The starting design was an antibody Fv directed against an adhesin from Tetragenococcus.

Target sequence: METTEKETDEVDLGVIPYENLDTTADIQAKAQYLGCSIEDTGEEMNFVPEMSATIQNLNLYISGEGNEDYFGDFLEGASEISLQTGGKPINILDGNGEIIINAEDGEITYSI

Starting design: VH: QVQLVQSGAEVKKPGSSVKVSCRASGGTSSRYTISWVRQAPGQGLEWMGGIRSFFGTAHYAQKFQGRVTITADASTSTAYMELSSLRSEDTAVYYCARGDYYFDSNHRRIDSGLQYWGQGTLVTVSS VL: AIRMTQSPSSVSASVGDRVTITCRASQSISDKLAWYQQKPGKAPKLLIYSASSLQSGVPSRFSGSGSGTDFTLTISSLQPEDFATYYCQQNSKGLYTFGPGTKVDIK

Here is the predicted structure of the unmutated complex.
């Protein structure tokens, strides 16, 4: 359901539909849990690490000194979020903008 | 080994709601799904929805979207299924079931199926 | 949505018989298929996951095969305790769908 207030916009939707609103807000919350912001290119959805701790821990993993359980959280996050996007693929990026995980329809299709 | 114990049988009137609980004991895998599956008398198994342990997000079969709510309380190791606007055709045994999953060495997701099942909860909807 | 069918809907068989049950998905599900056994009044029991992996504690007379859209459960030599209803279930794409079931009865 859509409110008639035009100030809803931008990011203020209190009640509504849901099929789009609830999913979008839920995906944003999950991105924040992973320490990422979202860049939606139209064809794909990029999760861009923004917290310095997230970037540092991903860099440790990439260098071979990281925590598999930590990386597993990104695998799980990407897998679950990719079920919510209506078929749009998900990419997790590292701090340099390189793709480290692709997911689509609940499956991991690429990872480092 | 994981055990799932469900709340007892219920008799409900049409239009009301029912909330069934499923308490887990044993095992503590960090990656699992709790599913709710029902079976009307003489009928097959019907998956209603499930909830993954990681984010706690519920997913529902289209048929039940809008009428069913699945939640979990990690502090008590209990999952819940609430079905609203009950009708006589909702008379069924309702099962909770747990399936573990993991990511293999190639980072592919491997589901082990629904390994553990509760004893079932009969919900009878009659006037 | 992925739809599942099973064949046959029922089969009458004798102890010692080889029984084959097939399951078909409306679109490819890779190997994301499980098989369950259910006896009257009891919860289902997992037999096979990932199309062909035998669940712990399940007798080796049960086997599963297939990938993509066509899958088979085989009981190599039917035992008295195997008279039950068998369900396949896909678990691709984060959603689960059960087939309609195949009842295995005493001949």
């Amino acid at each position: 359901m859509e409110t008639t207030e035009k100030e809803t916009d931008e990011v203020d939707l209190g009640v509504i539909p849901y099929e789009n609103l609830d999913t979008t807000a839920d995906i944003q919350a999950k991105a924040q849990y992973l320490g990422c912001s979202i860049e939606d290119t139209g064809e794909e959805m990029n999760f861009v690490p923004e917290m310095s701790a997230t970037i540092q821990n991903l860099n440790l993993y990439i260098s071979g000194e990281g925590n598999e359980d930590y990386f597993g959280d990104f695998l799980e996050g990407a897998s679950e979020i990719s079920l919510q996007t209506g078929g749009k693929p998900i990419n997790i990026l590292d701090g340099n903008g390189e793709i480290i995980i692709n997911a689509e329809d609940g499956e991991i299709t690429y990872s480092i | 080994q994981v055990q799932l114990v469900q709340s007892g049988a219920e008799v409900k009137k049409p239009g009301s709601s029912v909330k069934v609980s499923c308490r887990a004991s044993g095992g503590t895998s960090s990656r699992y799904t709790i599913s709710w599956v029902r079976q009307a008398p003489g009928q097959g198994l019907e998956w209603m929805g499930g909830i993954r342990s990681f984010f706690g997000t519920a997913h529902y079969a289209q048929k039940f979207q809008g009428r069913v709510t699945i939640t979990a309380d990690a502090s008590t190791s209990t999952a819940y299924m609430e079905l609203s606007s009950l009708r006589s055709e909702d008379t069924a045994v309702y099962y909770c079931a747990r399936g573990d999953y993991y990511f293999d060495s190639n980072h592919r997701r491997i589901d082990s199926g629904l390994q553990y099942w509760g004893q079932g909860t009969l919900v009878t909807v009659s006037s | 949505a992925i739809r599942m069918t099973q064949s046959p809907s029922s089969v009458s068989a004798s102890v010692g018989d080889r029984v084959t049950i097939t399951c078909r998905a409306s679109q490819s599900i890779s190997d994301k298929l499980a098989w369950y056994q259910q006896k009257p009044g009891k919860a289902p029991k997992l037999l096979i996951y990932s199309a062909s992996s035998l669940q712990s504690g399940v007798p080796s007379r049960f086997s599963g095969s297939g990938s993509g859209t066509d899958f088979t459960l085989t009981i190599s030599s039917l035992q008295p305790e195997d008279f039950a209803t068998y369900y396949c279930q896909q678990n691709s794409k984060g959603l689960y769908t059960f087939g309609p079931g195949t009842k295995v009865d005493i001949k």

Numbering is sequential along each chain. The heavy-chain loops gathered around the target's acidic helical stretch from Phe71 to Gln84, with CDR-H2 also reaching target Lys30 and Tyr33. Light-chain Lys32 and Lys93 formed salt bridges with target Glu107 and Asp105, respectively. All structures and binding effects described here were computed, and none was measured.

## Trial 1

Heavy-chain p.Arg31Lys was paired with light-chain p.Lys93Val. Arg31 had hydrogen-bonded to the target's Gly72 backbone and formed a salt bridge with Asp73, while Lys93 had paired with target Asp105. The combination was strongly disfavored by the calculation. Both new residues merely grazed the target, suggesting that the lost charge pairs mattered.

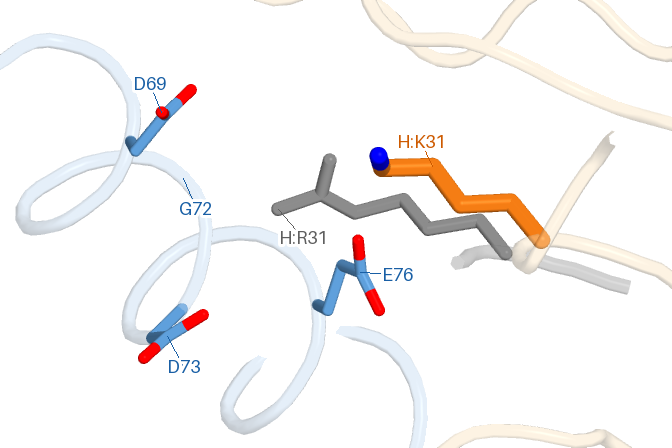
Heavy-chain p.Arg31Lys (old side chain gray, new orange) with target Asp69, Gly72, Asp73 and Glu76 (blue). In every panel, a dashed line is a polar contact in that particular model; the description keeps to bonds found in a majority of the models.

## Trial 2

Heavy-chain p.Phe103His and p.Arg109His altered CDR-H3, where Phe103 had rested on target Leu75, Glu76 and Ile108 and Arg109 had been peripheral. The pair was predicted to be harmful. His103 lost target Ile108, perhaps because a smaller, polar ring suited this hydrophobic patch less well.

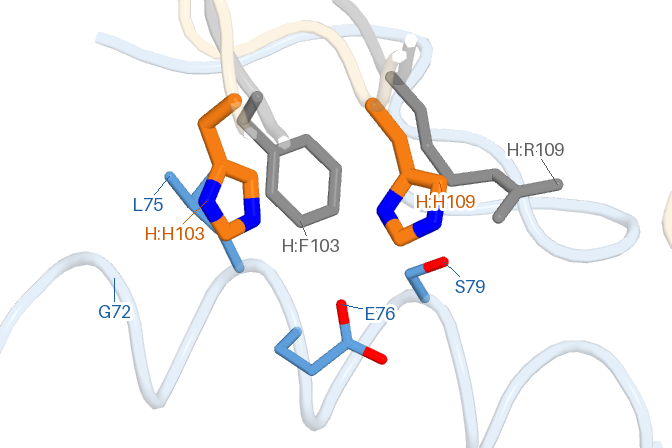
Heavy-chain p.Phe103His and p.Arg109His, old binder overlaid on the new pose, with target Gly72, Leu75, Glu76 and Ser79.

## Trial 3

Heavy-chain p.Arg52Lys accompanied heavy-chain p.Asn106Val. Arg52 had formed a salt bridge with target Glu76, hydrogen-bonded to Ser79 and lain against Glu80; Asn106 had brushed target Ser111. The predicted effect was neutral, and the baseline was kept. Lys52 paired with target Glu80 instead, so the arginine's particular bonds appeared dispensable.

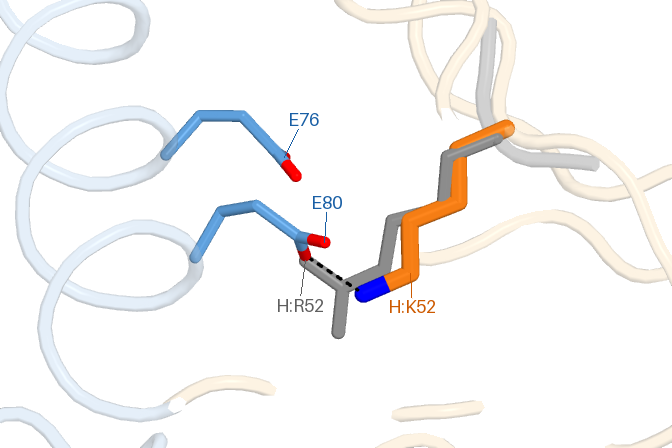
Heavy-chain p.Arg52Lys, old binder overlaid on the new pose, with target Glu76 and Glu80.

## Trial 4

Heavy-chain p.Arg31Gly and p.Phe54Arg replaced the CDR-H1 arginine that held target Gly72 and Asp73 and the CDR-H2 ring that lay on target Tyr33, Asp73 and Glu76. By the model, this variant was much less likely to bind. Gly31 made no lasting contact, while Arg54 formed salt bridges with target Asp69 and Asp73 but left Tyr33. Relocating the charge apparently could not make up for the losses.

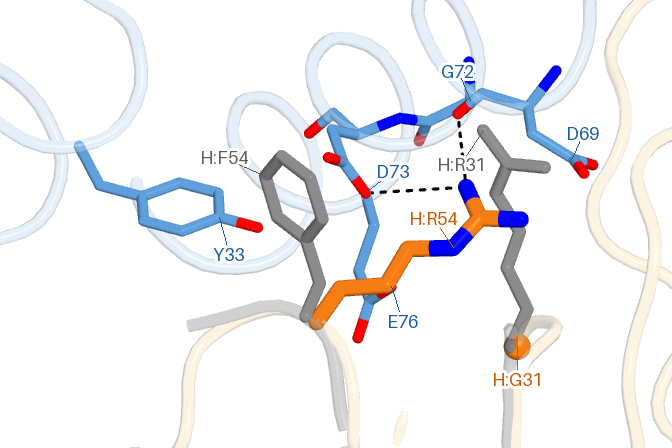
Heavy-chain p.Phe54Arg and p.Arg31Gly, old binder overlaid on the new pose, with target Tyr33, Asp69, Gly72, Asp73 and Glu76.

## Trial 5

Heavy-chain p.Phe55Glu was combined with light-chain p.Gly94His. Phe55 had nestled between helices, against target Lys30, Tyr33, Gly77, Glu80 and Ile81; Gly94 had skimmed target Leu83. The calculation disfavored the pair. His94 gained packing on target Glu80 and Leu83, but Glu55 largely disengaged, as might be expected of a carboxylate in a partly hydrophobic groove with an acidic rim.

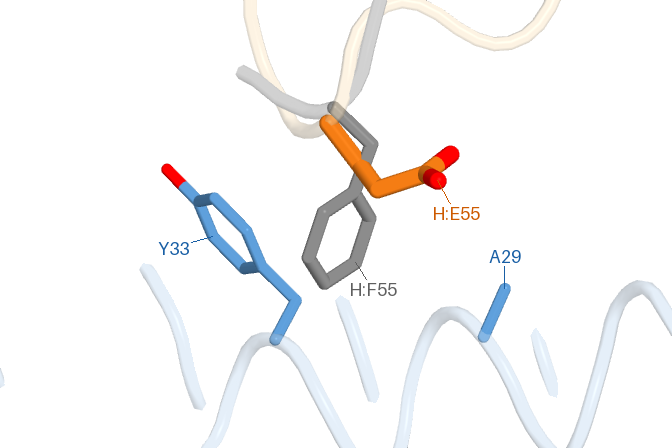
Heavy-chain p.Phe55Glu, old binder overlaid on the new pose, with target Ala29 and Tyr33.

## Trial 6

Heavy-chain p.Phe103Ile and light-chain p.Lys93Arg changed the ring on target Leu75, Glu76 and Ile108 and the partner of target Asp105. Together they were predicted to be highly deleterious. Ile103 touched only target Gly72 and Leu75, and Arg93 formed no salt bridge. Preserving hydrophobicity and charge was seemingly insufficient when shape changed.

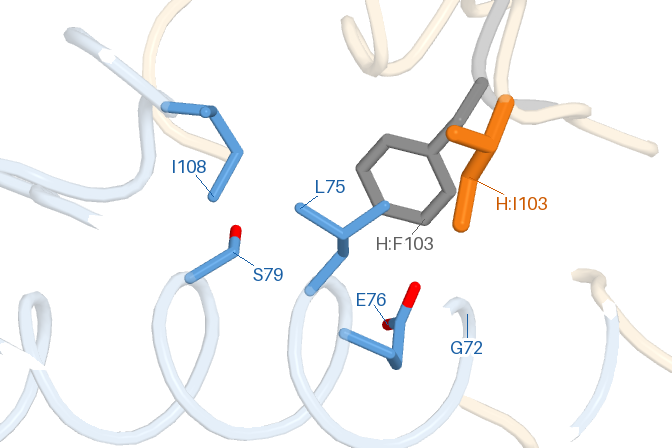
Heavy-chain p.Phe103Ile with target Gly72, Leu75, Glu76, Ser79 and Ile108.

## Trial 7

Heavy-chain p.Arg52Phe alone replaced the CDR-H2 residue contacting target Glu76, Ser79 and Glu80. It was predicted to be beneficial and entered the baseline. Phe52 lay against target Glu80 and Leu83, while heavy-chain Arg109 took up a hydrogen bond to target Ser79. Covering the leucine probably offered more than the salt bridge had, since charged groups pay a price for shedding water.

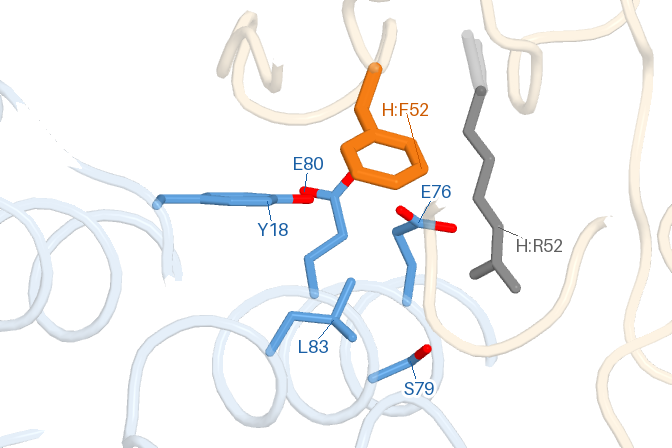
Heavy-chain p.Arg52Phe with target Tyr18, Glu76, Ser79, Glu80 and Leu83.

## Trial 8

Heavy-chain p.Asp100Glu and light-chain p.Asn91Arg altered CDR3 residues that had no persistent target contact. The calculation favored the pair, and both were carried forward. Neither new residue engaged the target, although the pose moved, heavy-chain His107 gained a hydrogen bond to target Tyr61, and heavy-chain Arg109 lost its bond to target Ser79. The contacts did not clearly explain the gain.

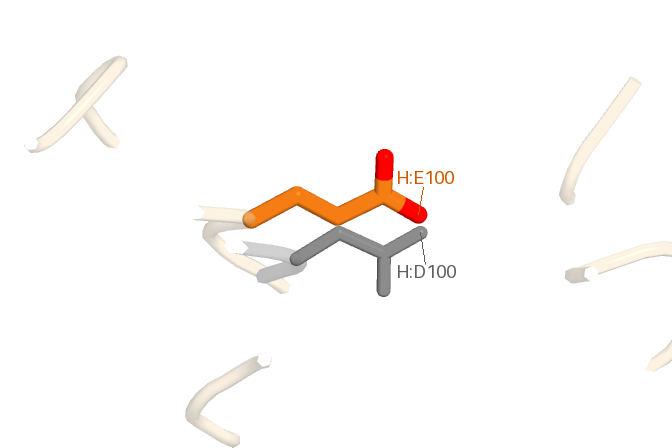
Heavy-chain p.Asp100Glu, with no target residue near enough to be drawn.

## Trial 9

Heavy-chain p.Thr57Lys and p.Tyr101Trp were introduced together. Thr57 had hydrogen-bonded to target Lys30 and Glu80, and Tyr101 had both bonded to and rested on target Glu76. Binding became far less likely, by the model. These hydrogen bonds vanished, Lys57 reached target Asp26, and heavy-chain Phe55 slipped off target Glu80 and Ile81. The larger side chains may have unseated CDR-H2.

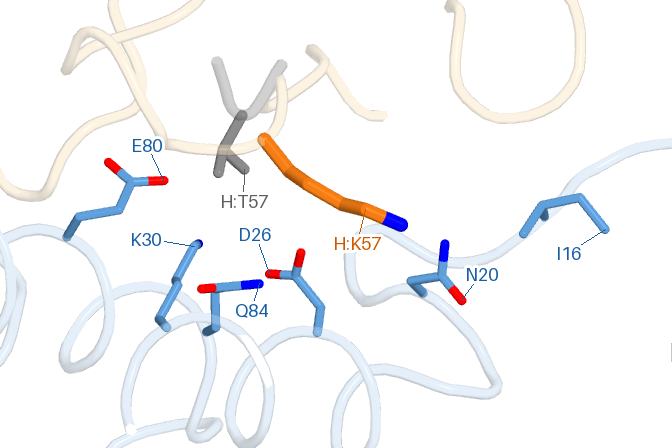
Heavy-chain p.Thr57Lys with target Ile16, Asn20, Asp26, Lys30, Glu80 and Gln84.

## Trial 10

Heavy-chain p.Tyr101Lys came with heavy-chain p.His107Asn. Tyr101 had engaged target Glu76, while His107 had lain against target Phe71, Leu75 and Ser111 and hydrogen-bonded to Tyr61, Ser111 and the Ile112 backbone. The pair was predicted to be very harmful. Lys101 scarcely reached target Glu76, and Asn107 lost target Tyr61 and Phe71. Reduced ring packing was a plausible cause.

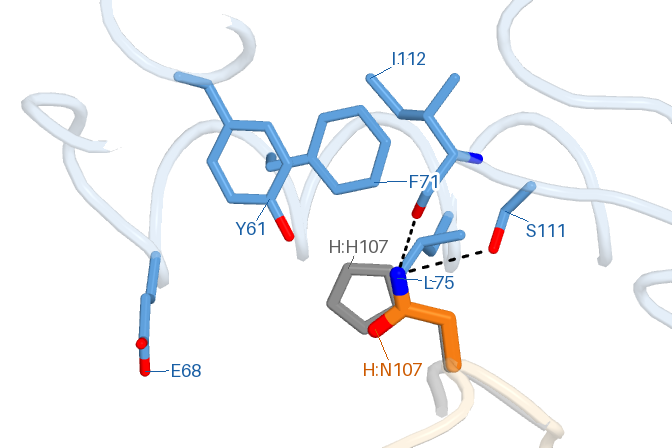
Heavy-chain p.His107Asn with target Tyr61, Glu68, Phe71, Leu75, Ser111 and Ile112.

## Trial 11

Heavy-chain p.Arg31His was tested with heavy-chain p.Gly56Asp. In this baseline, Arg31 had bonded to the target's Gly72 backbone and formed salt bridges with Asp73 and Glu76; Gly56 had grazed target Glu80. The calculation disfavored the variant. His31 retained only target Glu76, and Asp56 remained marginal. Trading positive for negative charge probably suited this acidic helix poorly.

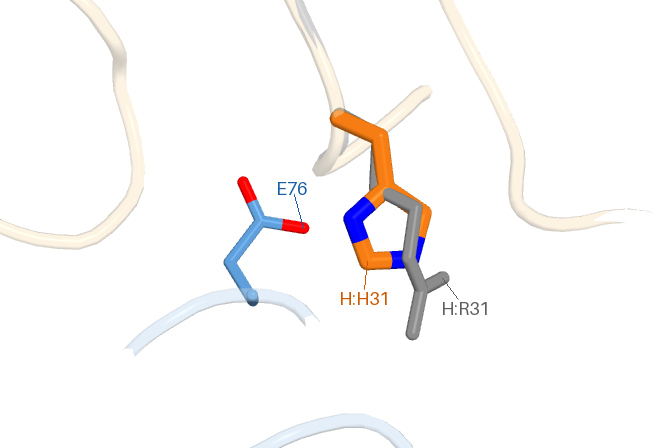
Heavy-chain p.Arg31His, old binder overlaid on the new pose, with target Glu76.

## Trial 12

Heavy-chain p.His59Leu and p.Ser112Arg changed a CDR-H2 residue resting on target Leu83 and a CDR-H3 residue without lasting contact. The pair was predicted to be helpful and joined the baseline. Leu59 stayed on target Leu83, Arg112 made no steady contact, and the backbones of heavy-chain Phe55 and Thr57 gained hydrogen bonds to target Glu80. A better hydrophobic match or added positive charge could have contributed.

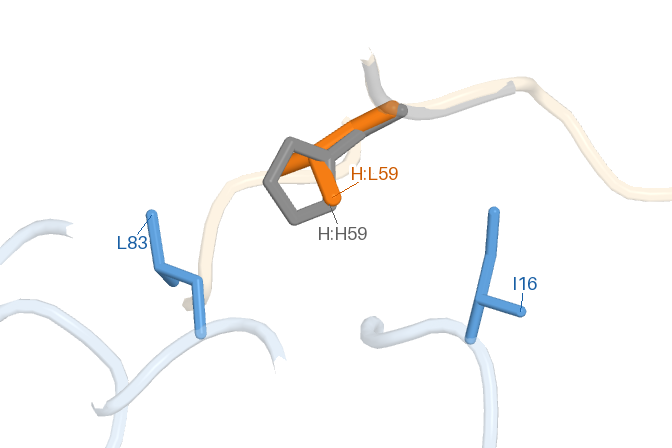
Heavy-chain p.His59Leu, old binder overlaid on the new pose, with target Ile16 and Leu83.

## Trial 13

Heavy-chain p.Arg109Tyr was paired with light-chain p.Ser92Tyr. Arg109 had lightly touched target Ser79, Gly106 and Glu107, and Ser92 had made no steady contact. The predicted effect was strongly deleterious. Tyr109 settled on target Leu83 and Gly106, but heavy-chain Arg31 lost its salt bridge to target Asp73 and heavy-chain Phe54 left target Tyr33. The added bulk may have displaced established contacts.

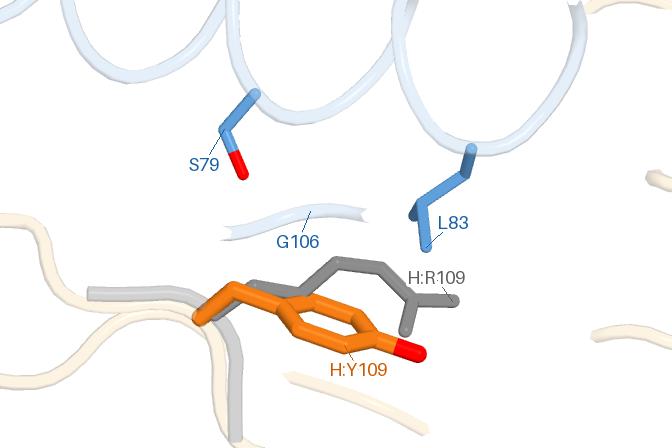
Heavy-chain p.Arg109Tyr, old binder overlaid on the new pose, with target Ser79, Leu83 and Gly106.

## Trial 14

Heavy-chain p.Tyr101Phe removed the hydroxyl from the ring that had bonded to and rested on target Glu76. It was predicted to be harmless but brought no gain, so the baseline stood. Phe101 kept the packing without the hydrogen bond, suggesting that the ring mattered more than its hydroxyl.

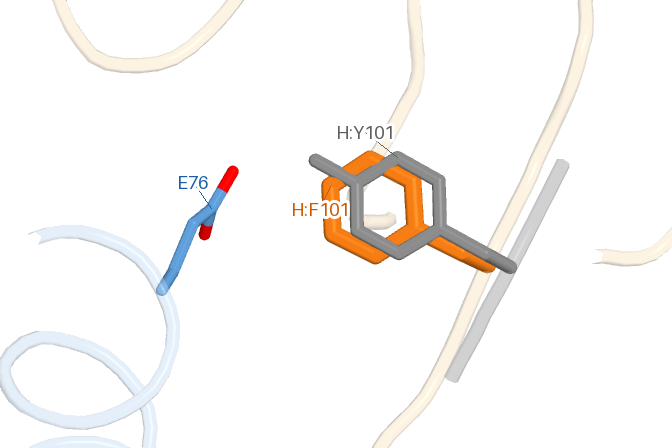
Heavy-chain p.Tyr101Phe with target Glu76.

## Trial 15

Heavy-chain p.Tyr101Arg and light-chain p.Ser92Leu replaced the same ring on target Glu76 and a serine with no stable contact. The calculation strongly disfavored them. Arg101 bonded to the target's Gly106 backbone instead of pairing with Glu76, and Leu92 stayed unengaged. As with lysine, positive charge seemed a poor replacement for this ring.

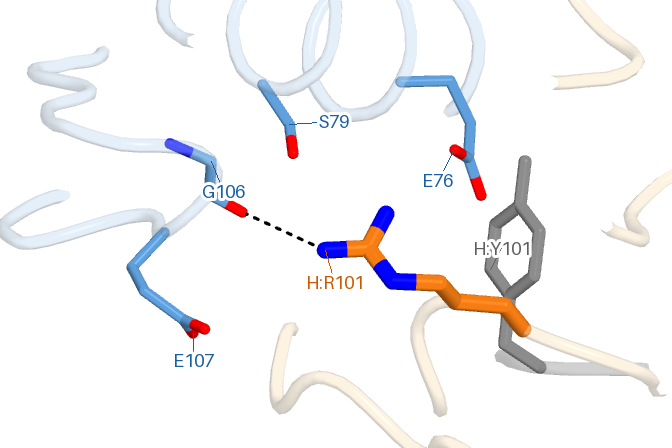
Heavy-chain p.Tyr101Arg with target Glu76, Ser79, Gly106 and Glu107.

## Trial 16

Heavy-chain p.Phe54Tyr accompanied light-chain p.Lys93Glu. Phe54 had lain on target Tyr33, Asp73 and Glu76, and Lys93, in this baseline, on target Val15 and Asp105. The model made this variant much less likely to bind. Tyr54 lost target Tyr33, and Glu93 sat close to target Asp105, where like charges probably repelled.

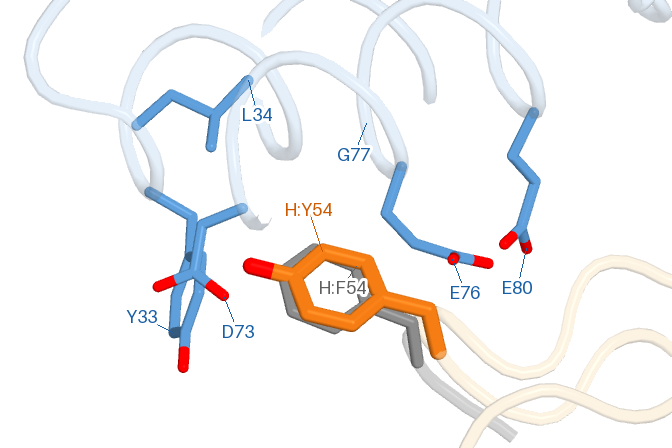
Heavy-chain p.Phe54Tyr with target Tyr33, Leu34, Asp73, Glu76, Gly77 and Glu80.

## Trial 17

Heavy-chain p.Phe55His and light-chain p.Leu95His replaced the ring in the groove between the target's helices and a leucine resting on target Val15 and Ile16. They were predicted to be severely harmful. His55 kept only target Lys30 and Tyr33, and His95 lost steady contact. Polar rings apparently fitted these hydrophobic surfaces poorly.

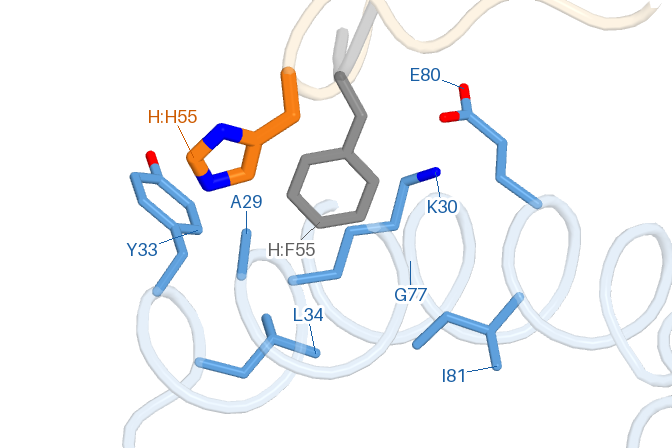
Heavy-chain p.Phe55His with target Ala29, Lys30, Tyr33, Leu34, Gly77, Glu80 and Ile81.

## Final design

The best design was the baseline from trial 12, carrying heavy-chain p.Arg52Phe, p.His59Leu, p.Asp100Glu and p.Ser112Arg and light-chain p.Asn91Arg. It was favored over the start by a large margin in the calculation, and its interface was confidently predicted.

Final sequence: VH: QVQLVQSGAEVKKPGSSVKVSCRASGGTSSRYTISWVRQAPGQGLEWMGGIFSFFGTALYAQKFQGRVTITADASTSTAYMELSSLRSEDTAVYYCARGEYYFDSNHRRIDRGLQYWGQGTLVTVSS VL: AIRMTQSPSSVSASVGDRVTITCRASQSISDKLAWYQQKPGKAPKLLIYSASSLQSGVPSRFSGSGSGTDFTLTISSLQPEDFATYYCQQRSKGLYTFGPGTKVDIK

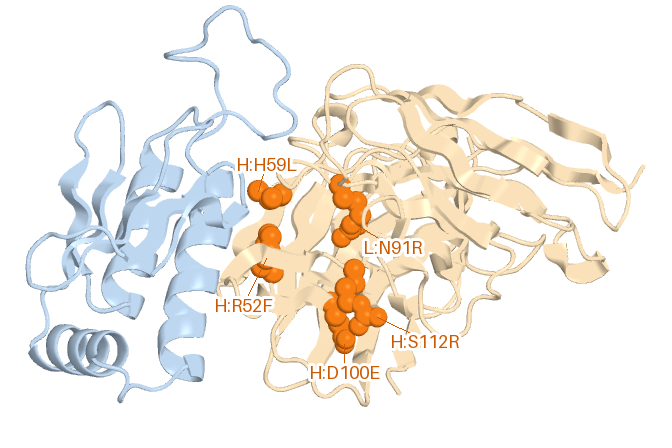
The final complex, with the target pale blue, the binder pale orange and side chains differing from the start as orange spheres.

## What the predictions favored

The predictions favored hydrophobic and aromatic cover over the target's helices. In the heavy chain, this meant Phe52 and Leu59 on target Leu83, Phe54 on Tyr33, Phe55 in the groove by Ile81, Phe103 on Leu75 and Ile108, His107 by Phe71, and tyrosine or phenylalanine at position 101 on Glu76. Light-chain Leu95 covered target Val15 and Ile16.

Polar contacts were favored at particular sites: heavy-chain Arg31 at target Asp73 and Glu76, the small heavy-chain Thr57 at target Lys30 and Glu80, and light-chain Lys93 beside target Asp105. Light-chain Lys32, never varied, kept its salt bridge with target Glu107.

The predictions argued against replacing the packing rings with charged or smaller side chains, placing acids near the target's carboxylates, and adding bulk at heavy-chain positions 57 and 101. Positive charge was not helpful everywhere, despite the acidic surface. Only heavy-chain p.Arg52Phe and p.Tyr101Phe were tested alone, so the other preferences remained inferences from paired substitutions.